The target is the protein-export chaperone SecB from Apilactobacillus: MTNNSPIDYIDFINYNVNSFEYRRNNKLKKSIANNLRVENKFQANIYFSIKKSNEALINIKAEIGGLERQDSPFILSVDLSGAFKFSFNKGDFSDEQKYNALKEKLSTDGNNLMFPYVRTLISELTLKSNMFPSCVLPIVDFAKLLKDKGKIEYFNLDNKD

The starting design is a 63-residue minibinder: SERRRQIEAWAQQLLAQVPPGLDYEIPFDDLSVHVLNDADGRRVARIVYEEDGKRYELEVPKQ

Co-folded model of the target and the binder:
């Protein structure tokens, strides 16, 4: 909020769930079914345009659990996208420092605004299985987690024709 | 710390949801939680996390 000036803000518009898939892991061994492990993987893809618009789309893909381990109860794959508007002076497009600051703000504020929706969707879908405990993810600095794991990619849509 | 408070709240949420007799582990980057029984048969959440480059281990009992 304090960083949302007329020149430098990001505004969340809405999100959409693009897809999800839940499947029980048929490799789950009965002898270890009382000892479950649910691993998590994330990828963020940030699409943005400056020359044509000040809009961004942040796509989050999550994979919860998996089918490879014998102690994994299920796999849940979700794919959702959030739409954002931001302030950026078009004349600053060539200013590398300001351009990188925009990308940083999109990744930090954008991913952290998306995380509550990602977390809620995962918990609701895993709860619906009615067989295993809901996978409730921790409240964390999600943008930092993604950055530390190298899981943020940027796609500047202005680079087309 | 605020991070420790958030982690403890998360642990209590998981403790409320995981049924007795089930051990449930969620690794999440530098943070993991493991709901299990301790040596006395009490339900606990064992948490490992990092803060300021230091590793912490907690045990949170079920309320």
């Amino acid at each position: 909020m304090t960083n949302n000036s007329p020149i430098d803000y990001i505004d969340f518009i809405n999100y959409n769930v693009n897809s999800f898939e839940y499947r029980r892991n048929n490799k789950l061994k009965k002898s270890i079914a009382n000892n479950l492990r649910v691993e998590n993987k994330f990828q963020a893809n940030i699409y943005f345009s400056i020359k044509k618009s000040n809009e961004a789309l942040i796509n989050i893909k999550a994979e919860i659990g998996g089918l490879e381990r014998q102690d994994s109860p299920f796999i849940l794959s979700v794919d959702l996208s959030g739409a954002f508007k931001f302030s950026f002076n078009k004349g600053d497009f060539s200013d590398e420092q300001k351009y990188n600051a925009l990308k940083e703000k999109l990744s930090t504020d954008g991913n952290n605004l998306m995380f509550p929706y990602v977390r809620t969707l995962i918990s609701e879908l895993t709860l619906k299985s009615n067989m295993f405990p809901s996978c409730v993810l921790p409240i964390v600095d999600f943008a930092k987690l993604l950055k530390d794991k190298g899981k943020i990619e940027y796609f500047n849509l202005d680079n087309k024709d | 710390s605020e991070r420790r408070r958030q982690i403890e709240a998360w642990a209590q949420q998981l403790l409320a949801q995981v049924p007795p007799g089930l051990d449930y582990e969620i690794p999440f980057d530098d943070l993991s939680v493991h709901v299990l029984n301790d040596a006395d048969g009490r339900r606990v959440a064992r948490i490992v996390y990092e803060e300021d480059g230091k590793r912490y281990e907690l045990e949170v009992p079920k309320q």

The site on SecB combines an exposed strand around Leu36 to Asn40, a largely nonpolar loop from Pro133 to Val140, and nearby helix residues including Leu145 and Lys149. The binder pairs its first strand with the target's strand and rests its helix against the loop. All structures and binding outcomes here are computed predictions, with no affinity measurements behind them.

What does E25D do in the binder's first strand? The variant is predicted to bind worse than the starting design. Like Glu25, the shorter Asp25 forms backbone hydrogen bonds with the target's Leu36 and Val38 and a salt bridge with Arg37. Binder Gln13 loses contact with target Val136, but the contacts offer no clear explanation.

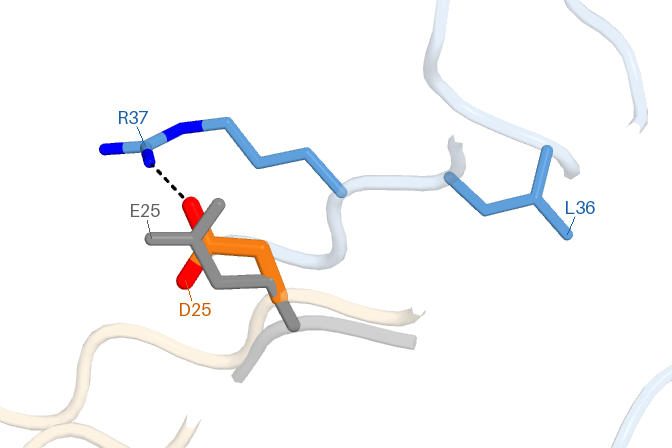
E25D beside target Leu36 and Arg37, with the old side chain in gray, the new one in orange and the target's residues in blue. Dashes in these pictures mark polar contacts in a single prediction; some don't hold up in repeat predictions, and the text doesn't count them.

How does Q17I fare in the binder's helix? Predicted binding is stronger. Gln17 only grazes the target's Pro133, Ser134 and Val136, whereas Ile17 settles against Ser134. A nonpolar side chain may cover this loop more comfortably than an amide, even though binder Gln13 comes away from Val136. This becomes the best design so far.

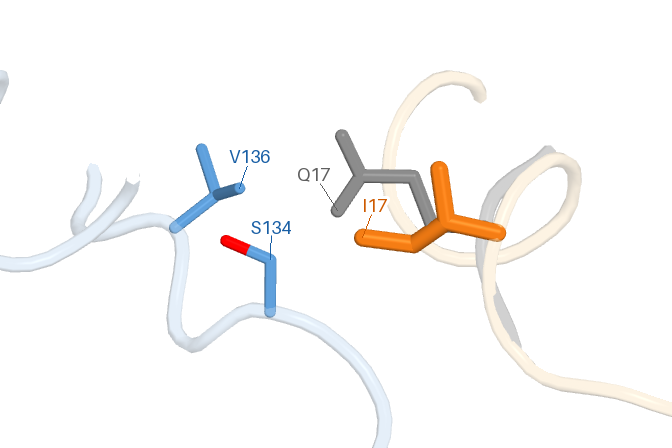
Q17I with target Ser134 and Val136.

What happens when V18R and E25K are made together? The variant ranks far worse. In the best design so far, binder Val18 touches target Pro133 and binder Glu25 pairs with target Arg37. The variant cannot be placed reliably on the target, so its contacts are unknown. Charge beside a proline or repulsion from the arginine could contribute, but this pair cannot separate the two effects.

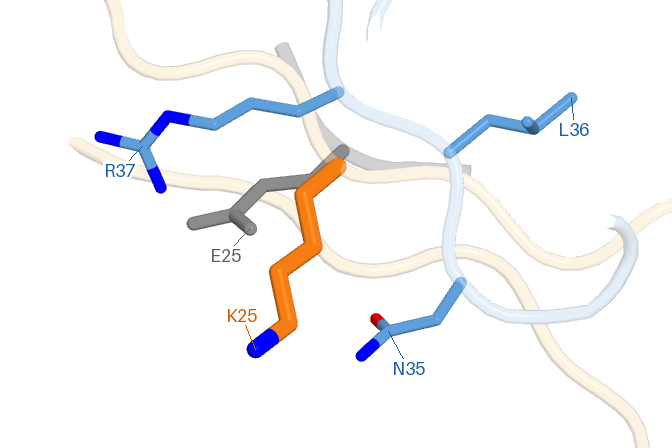
E25K with target Asn35, Leu36 and Arg37.

What comes of D23N, at the start of the binder's first strand? The modelled interaction gets stronger. Asn23 keeps the backbone hydrogen bonds that Asp23 makes with target Asn34 and Leu36, and adds a hydrogen bond to its existing contact with Asn35. An amide can donate as well as accept hydrogen bonds, which may suit this neighbor better than a carboxylate. D23N is carried forward with Q17I.

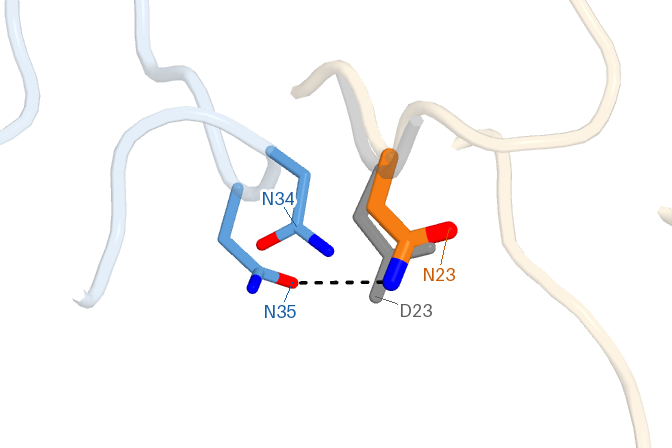
D23N with target Asn34 and Asn35.

How does the binder respond to P27V in that strand with D29G in the following loop? Predicted binding is improved. Pro27 lies against target Arg37 and Glu39, and its backbone hydrogen-bonds to Asn40. Val27 gives up the Arg37 contact but pairs backbone to backbone with Val38 and Asn40. Unlike proline, valine has a backbone NH to donate, so it plausibly extends the shared sheet.

Meanwhile, Gly29 loses Asp29's salt bridge with target Lys149 and most of its contact with Leu145. Binder Phe28 trades target Asn40 for Phe142, and binder Leu31 shifts from Pro138 to Val140. Neither mutation can be credited alone, and both join the best design so far.

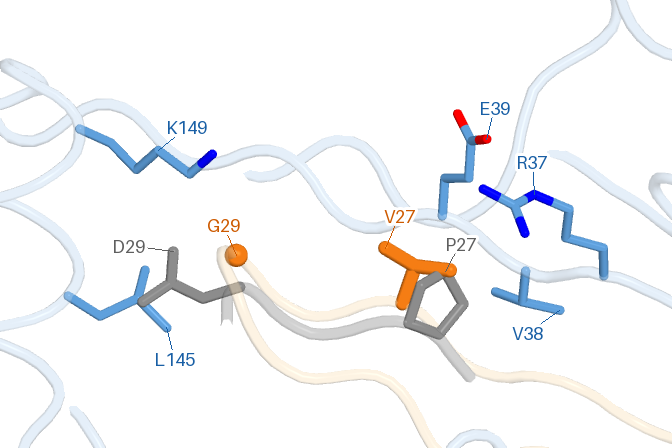
P27V and D29G with target Arg37, Val38, Glu39, Leu145 and Lys149.

Does V18T matter in the loop after the binder's helix? Predicted binding is essentially unchanged. Thr18 is close to valine in shape but more polar, and only brushes target Pro133, while binder Tyr24 gains a hydrogen bond to the backbone of target Ser134. These differences may offset each other. Val18 stays.

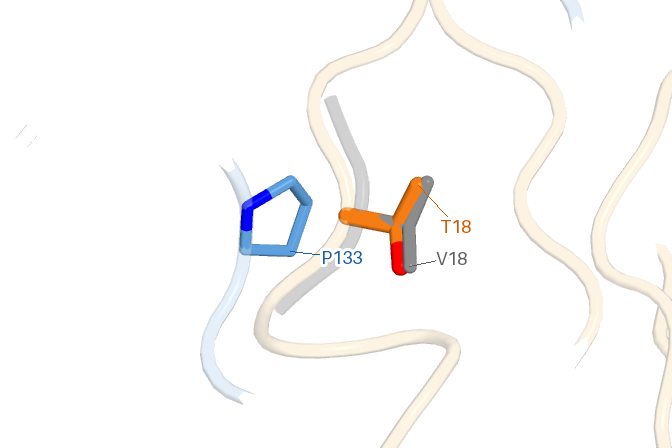
V18T with target Pro133.

What about Q13F in the helix together with I26L in the first strand? This variant is predicted to bind worse. Phe13 rests on target Val136, which Gln13 hardly reaches, and Leu26 adds target Val38 to the Cys135 contact made by Ile26. Binder Leu31 slips from target Val140 back to Pro138. The added nonpolar contact brings no net gain, and the loss cannot be assigned to either mutation. Both are dropped.

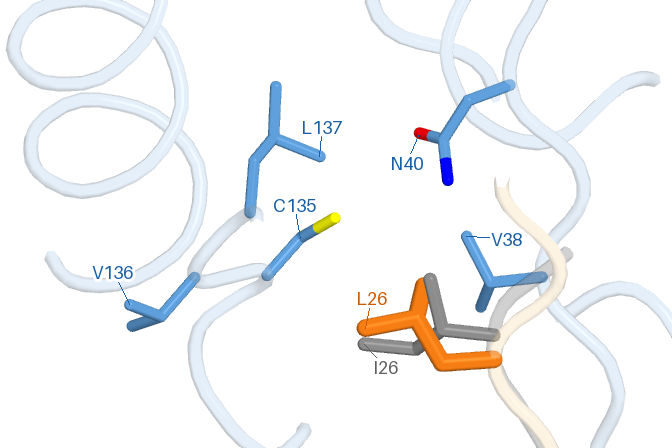
I26L with target Val38, Asn40, Cys135, Val136 and Leu137.

What is the effect of H34L in the binder's second strand? The variant ranks about level with the best design so far. Neither histidine nor leucine makes lasting contact with SecB here, which probably explains the indifference. His34 is retained.

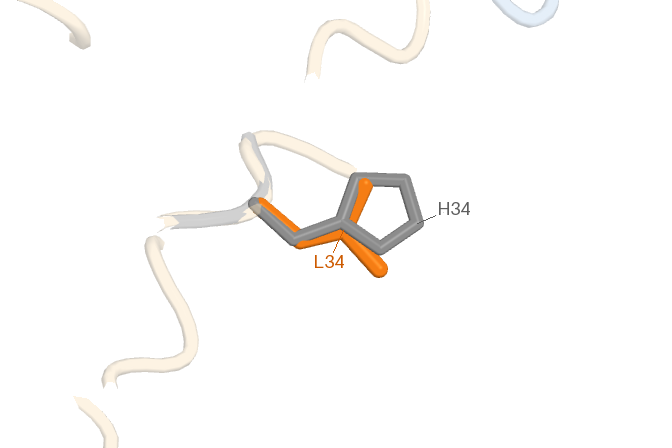
H34L, with no target residue near enough to be drawn.

Does E2R, a charge reversal at the start of the binder's helix, make a difference? The modelled interaction stays much the same. Neither Glu2 nor Arg2 engages the target steadily, so the charge appears to matter little. The mutation is not kept.

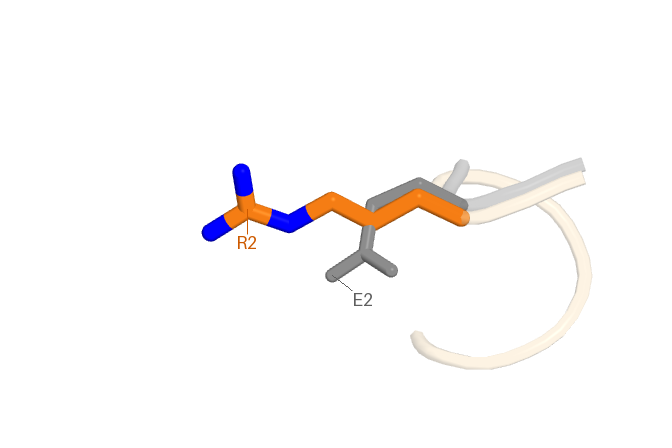
E2R, with no target residue within drawing range.

And if E2R is combined with Q13E? Predicted binding again holds steady. Binder Arg2 remains out of contact, while Glu13 forms a salt bridge with target Arg119 and leans on Val136, both of which Gln13 only skims. Since E2R alone is neutral, the new salt bridge seems to add little, perhaps because pairing the charges only repays the cost of taking them out of water. Neither mutation is adopted.

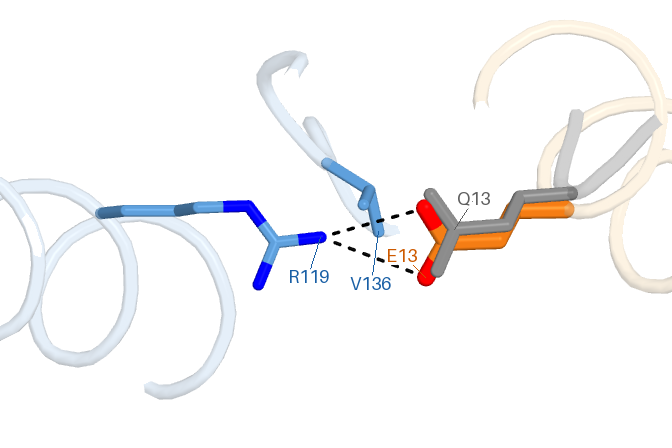
Q13E with target Arg119 and Val136.

What does L22N do just before the binder's first strand? Predicted binding is reduced. Leu22 nestles against target Asn34, Leu36 and Pro133, whereas Asn22 keeps only a faint contact with Asn34. A polar amide is probably a poor partner for the nonpolar surfaces of Leu36 and Pro133, and Leu22 remains.

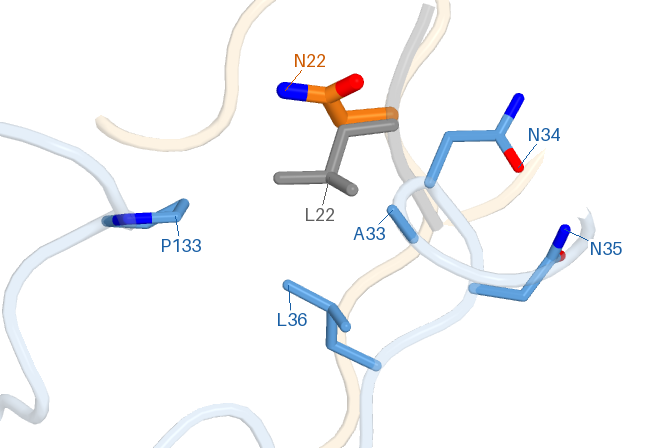
L22N with target Ala33, Asn34, Asn35, Leu36 and Pro133.

How does E25K fare by itself? The modelled interaction gets weaker. Binder Lys25 preserves the backbone pairing with target Leu36 and Val38, but replaces the salt bridge to Arg37 with a positive charge beside another. Binder Leu31 also loses target Val140. Repulsion is a likely cause, although the earlier E25D result shows that negative charge alone is not enough. The loss is smaller than with V18R included, hinting that Arg18 adds harm, but the parent designs differ. Glu25 is kept.

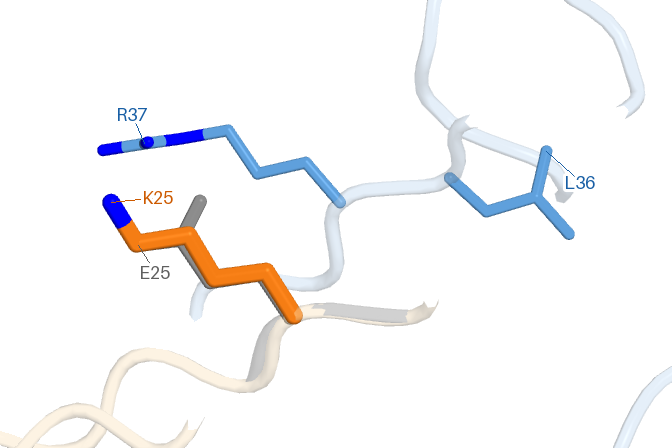
E25K with target Leu36 and Arg37.

What happens with L22V? Predicted binding is about the same. The smaller Val22 only lightly touches target Asn34, Leu36 and Pro133, while binder Ile17 gains contact with target Val136. Taken with L22N, this suggests that nonpolar character matters more here than a close fit. The best design so far keeps Leu22.

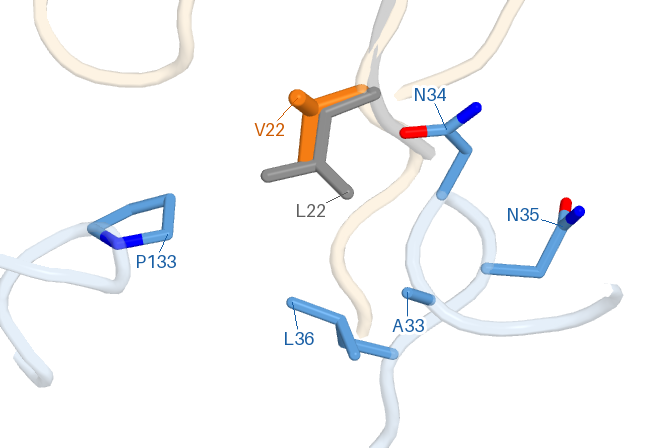
L22V with target Ala33, Asn34, Asn35, Leu36 and Pro133.

What follows from W10F in the binder's helix? The variant ranks worse. Trp10 lies on target Leu137 and Pro138 and hydrogen-bonds to the backbone of Val136. Phe10 touches these residues but has no ring NH to make that bond. Binder Ile26, Phe28 and Leu31 also lose their respective contacts with target Cys135, Phe142 and Val140, with Leu31 moving to Pro138. Tryptophan may therefore help seat the wider interface, and it stays.

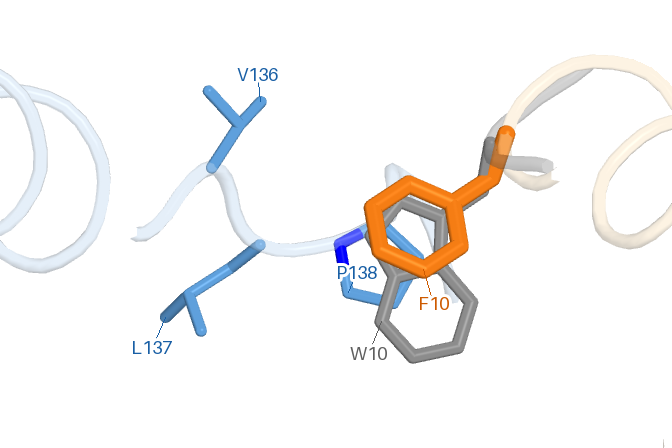
W10F with target Val136, Leu137 and Pro138.

How does Y24K play out in the binder's first strand? Predicted binding is far weaker. Tyr24 covers target Leu36, Val38 and Pro133 and hydrogen-bonds to the Pro133 backbone. Lys24 retains a hydrogen bond there but none of the packing. Binder Ile26 also leaves target Cys135, and Leu31 moves from Val140 to Pro138. The likely cost lies in replacing a broad ring with a flexible, charged chain in a nonpolar patch. The mutation is discarded.

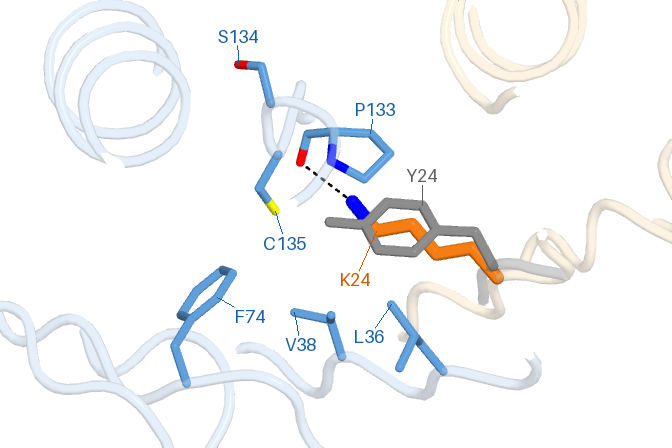
Y24K with target Leu36, Val38, Phe74, Pro133, Ser134 and Cys135.

What does L14Q bring to the binder's helix? The variant ranks about the same. Leu14 scarcely meets target Val136, and Gln14 forms a hydrogen bond to its backbone, but binder Val18 loses contact with target Pro133. The gain and loss may cancel, and Leu14 is left in place.

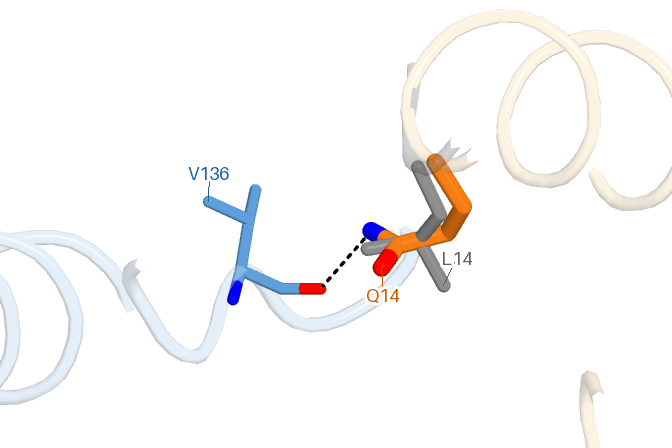
L14Q with target Val136.

The best design overall carries Q17I, D23N, P27V and D29G. It ranks far better than the starting design, and its interface is predicted with confidence.

Its sequence is: SERRRQIEAWAQQLLAIVPPGLNYEIVFGDLSVHVLNDADGRRVARIVYEEDGKRYELEVPKQ

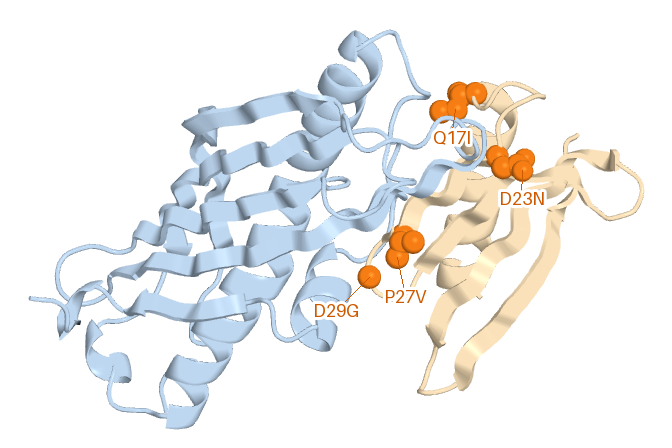
The final complex, with the target in pale blue, the binder in pale orange and the side chains that differ from the start as orange spheres.

The predictions favor a binder whose first strand pairs with SecB from Asn34 to Asn40. Along that strand they prefer asparagine at binder position 23, facing target Asn35, and glutamate at 25, facing Arg37, with both aspartate and lysine doing worse at 25. Valine at 27 extends the backbone pairing and is favored in combination with glycine at 29.

The predictions also favor aromatic side chains that can both pack and hydrogen-bond to the target's loop: binder Tyr24 at Leu36, Val38 and Pro133, and binder Trp10 at Val136 to Pro138. Binder Phe28 sits among target Phe42, Phe115, Leu137, Phe142 and their nonpolar neighbors, though no substitution tests it. Around these, isoleucine suits binder position 17, and leucine or valine suits 22. The changes to avoid are a lysine at 24, a positive charge at 25, a polar amide at 22 and a ring without a hydrogen-bond donor at 10. Extra polar contacts from positions 13 and 14, and changes away from the interface at 2 and 34, bring no predicted gain.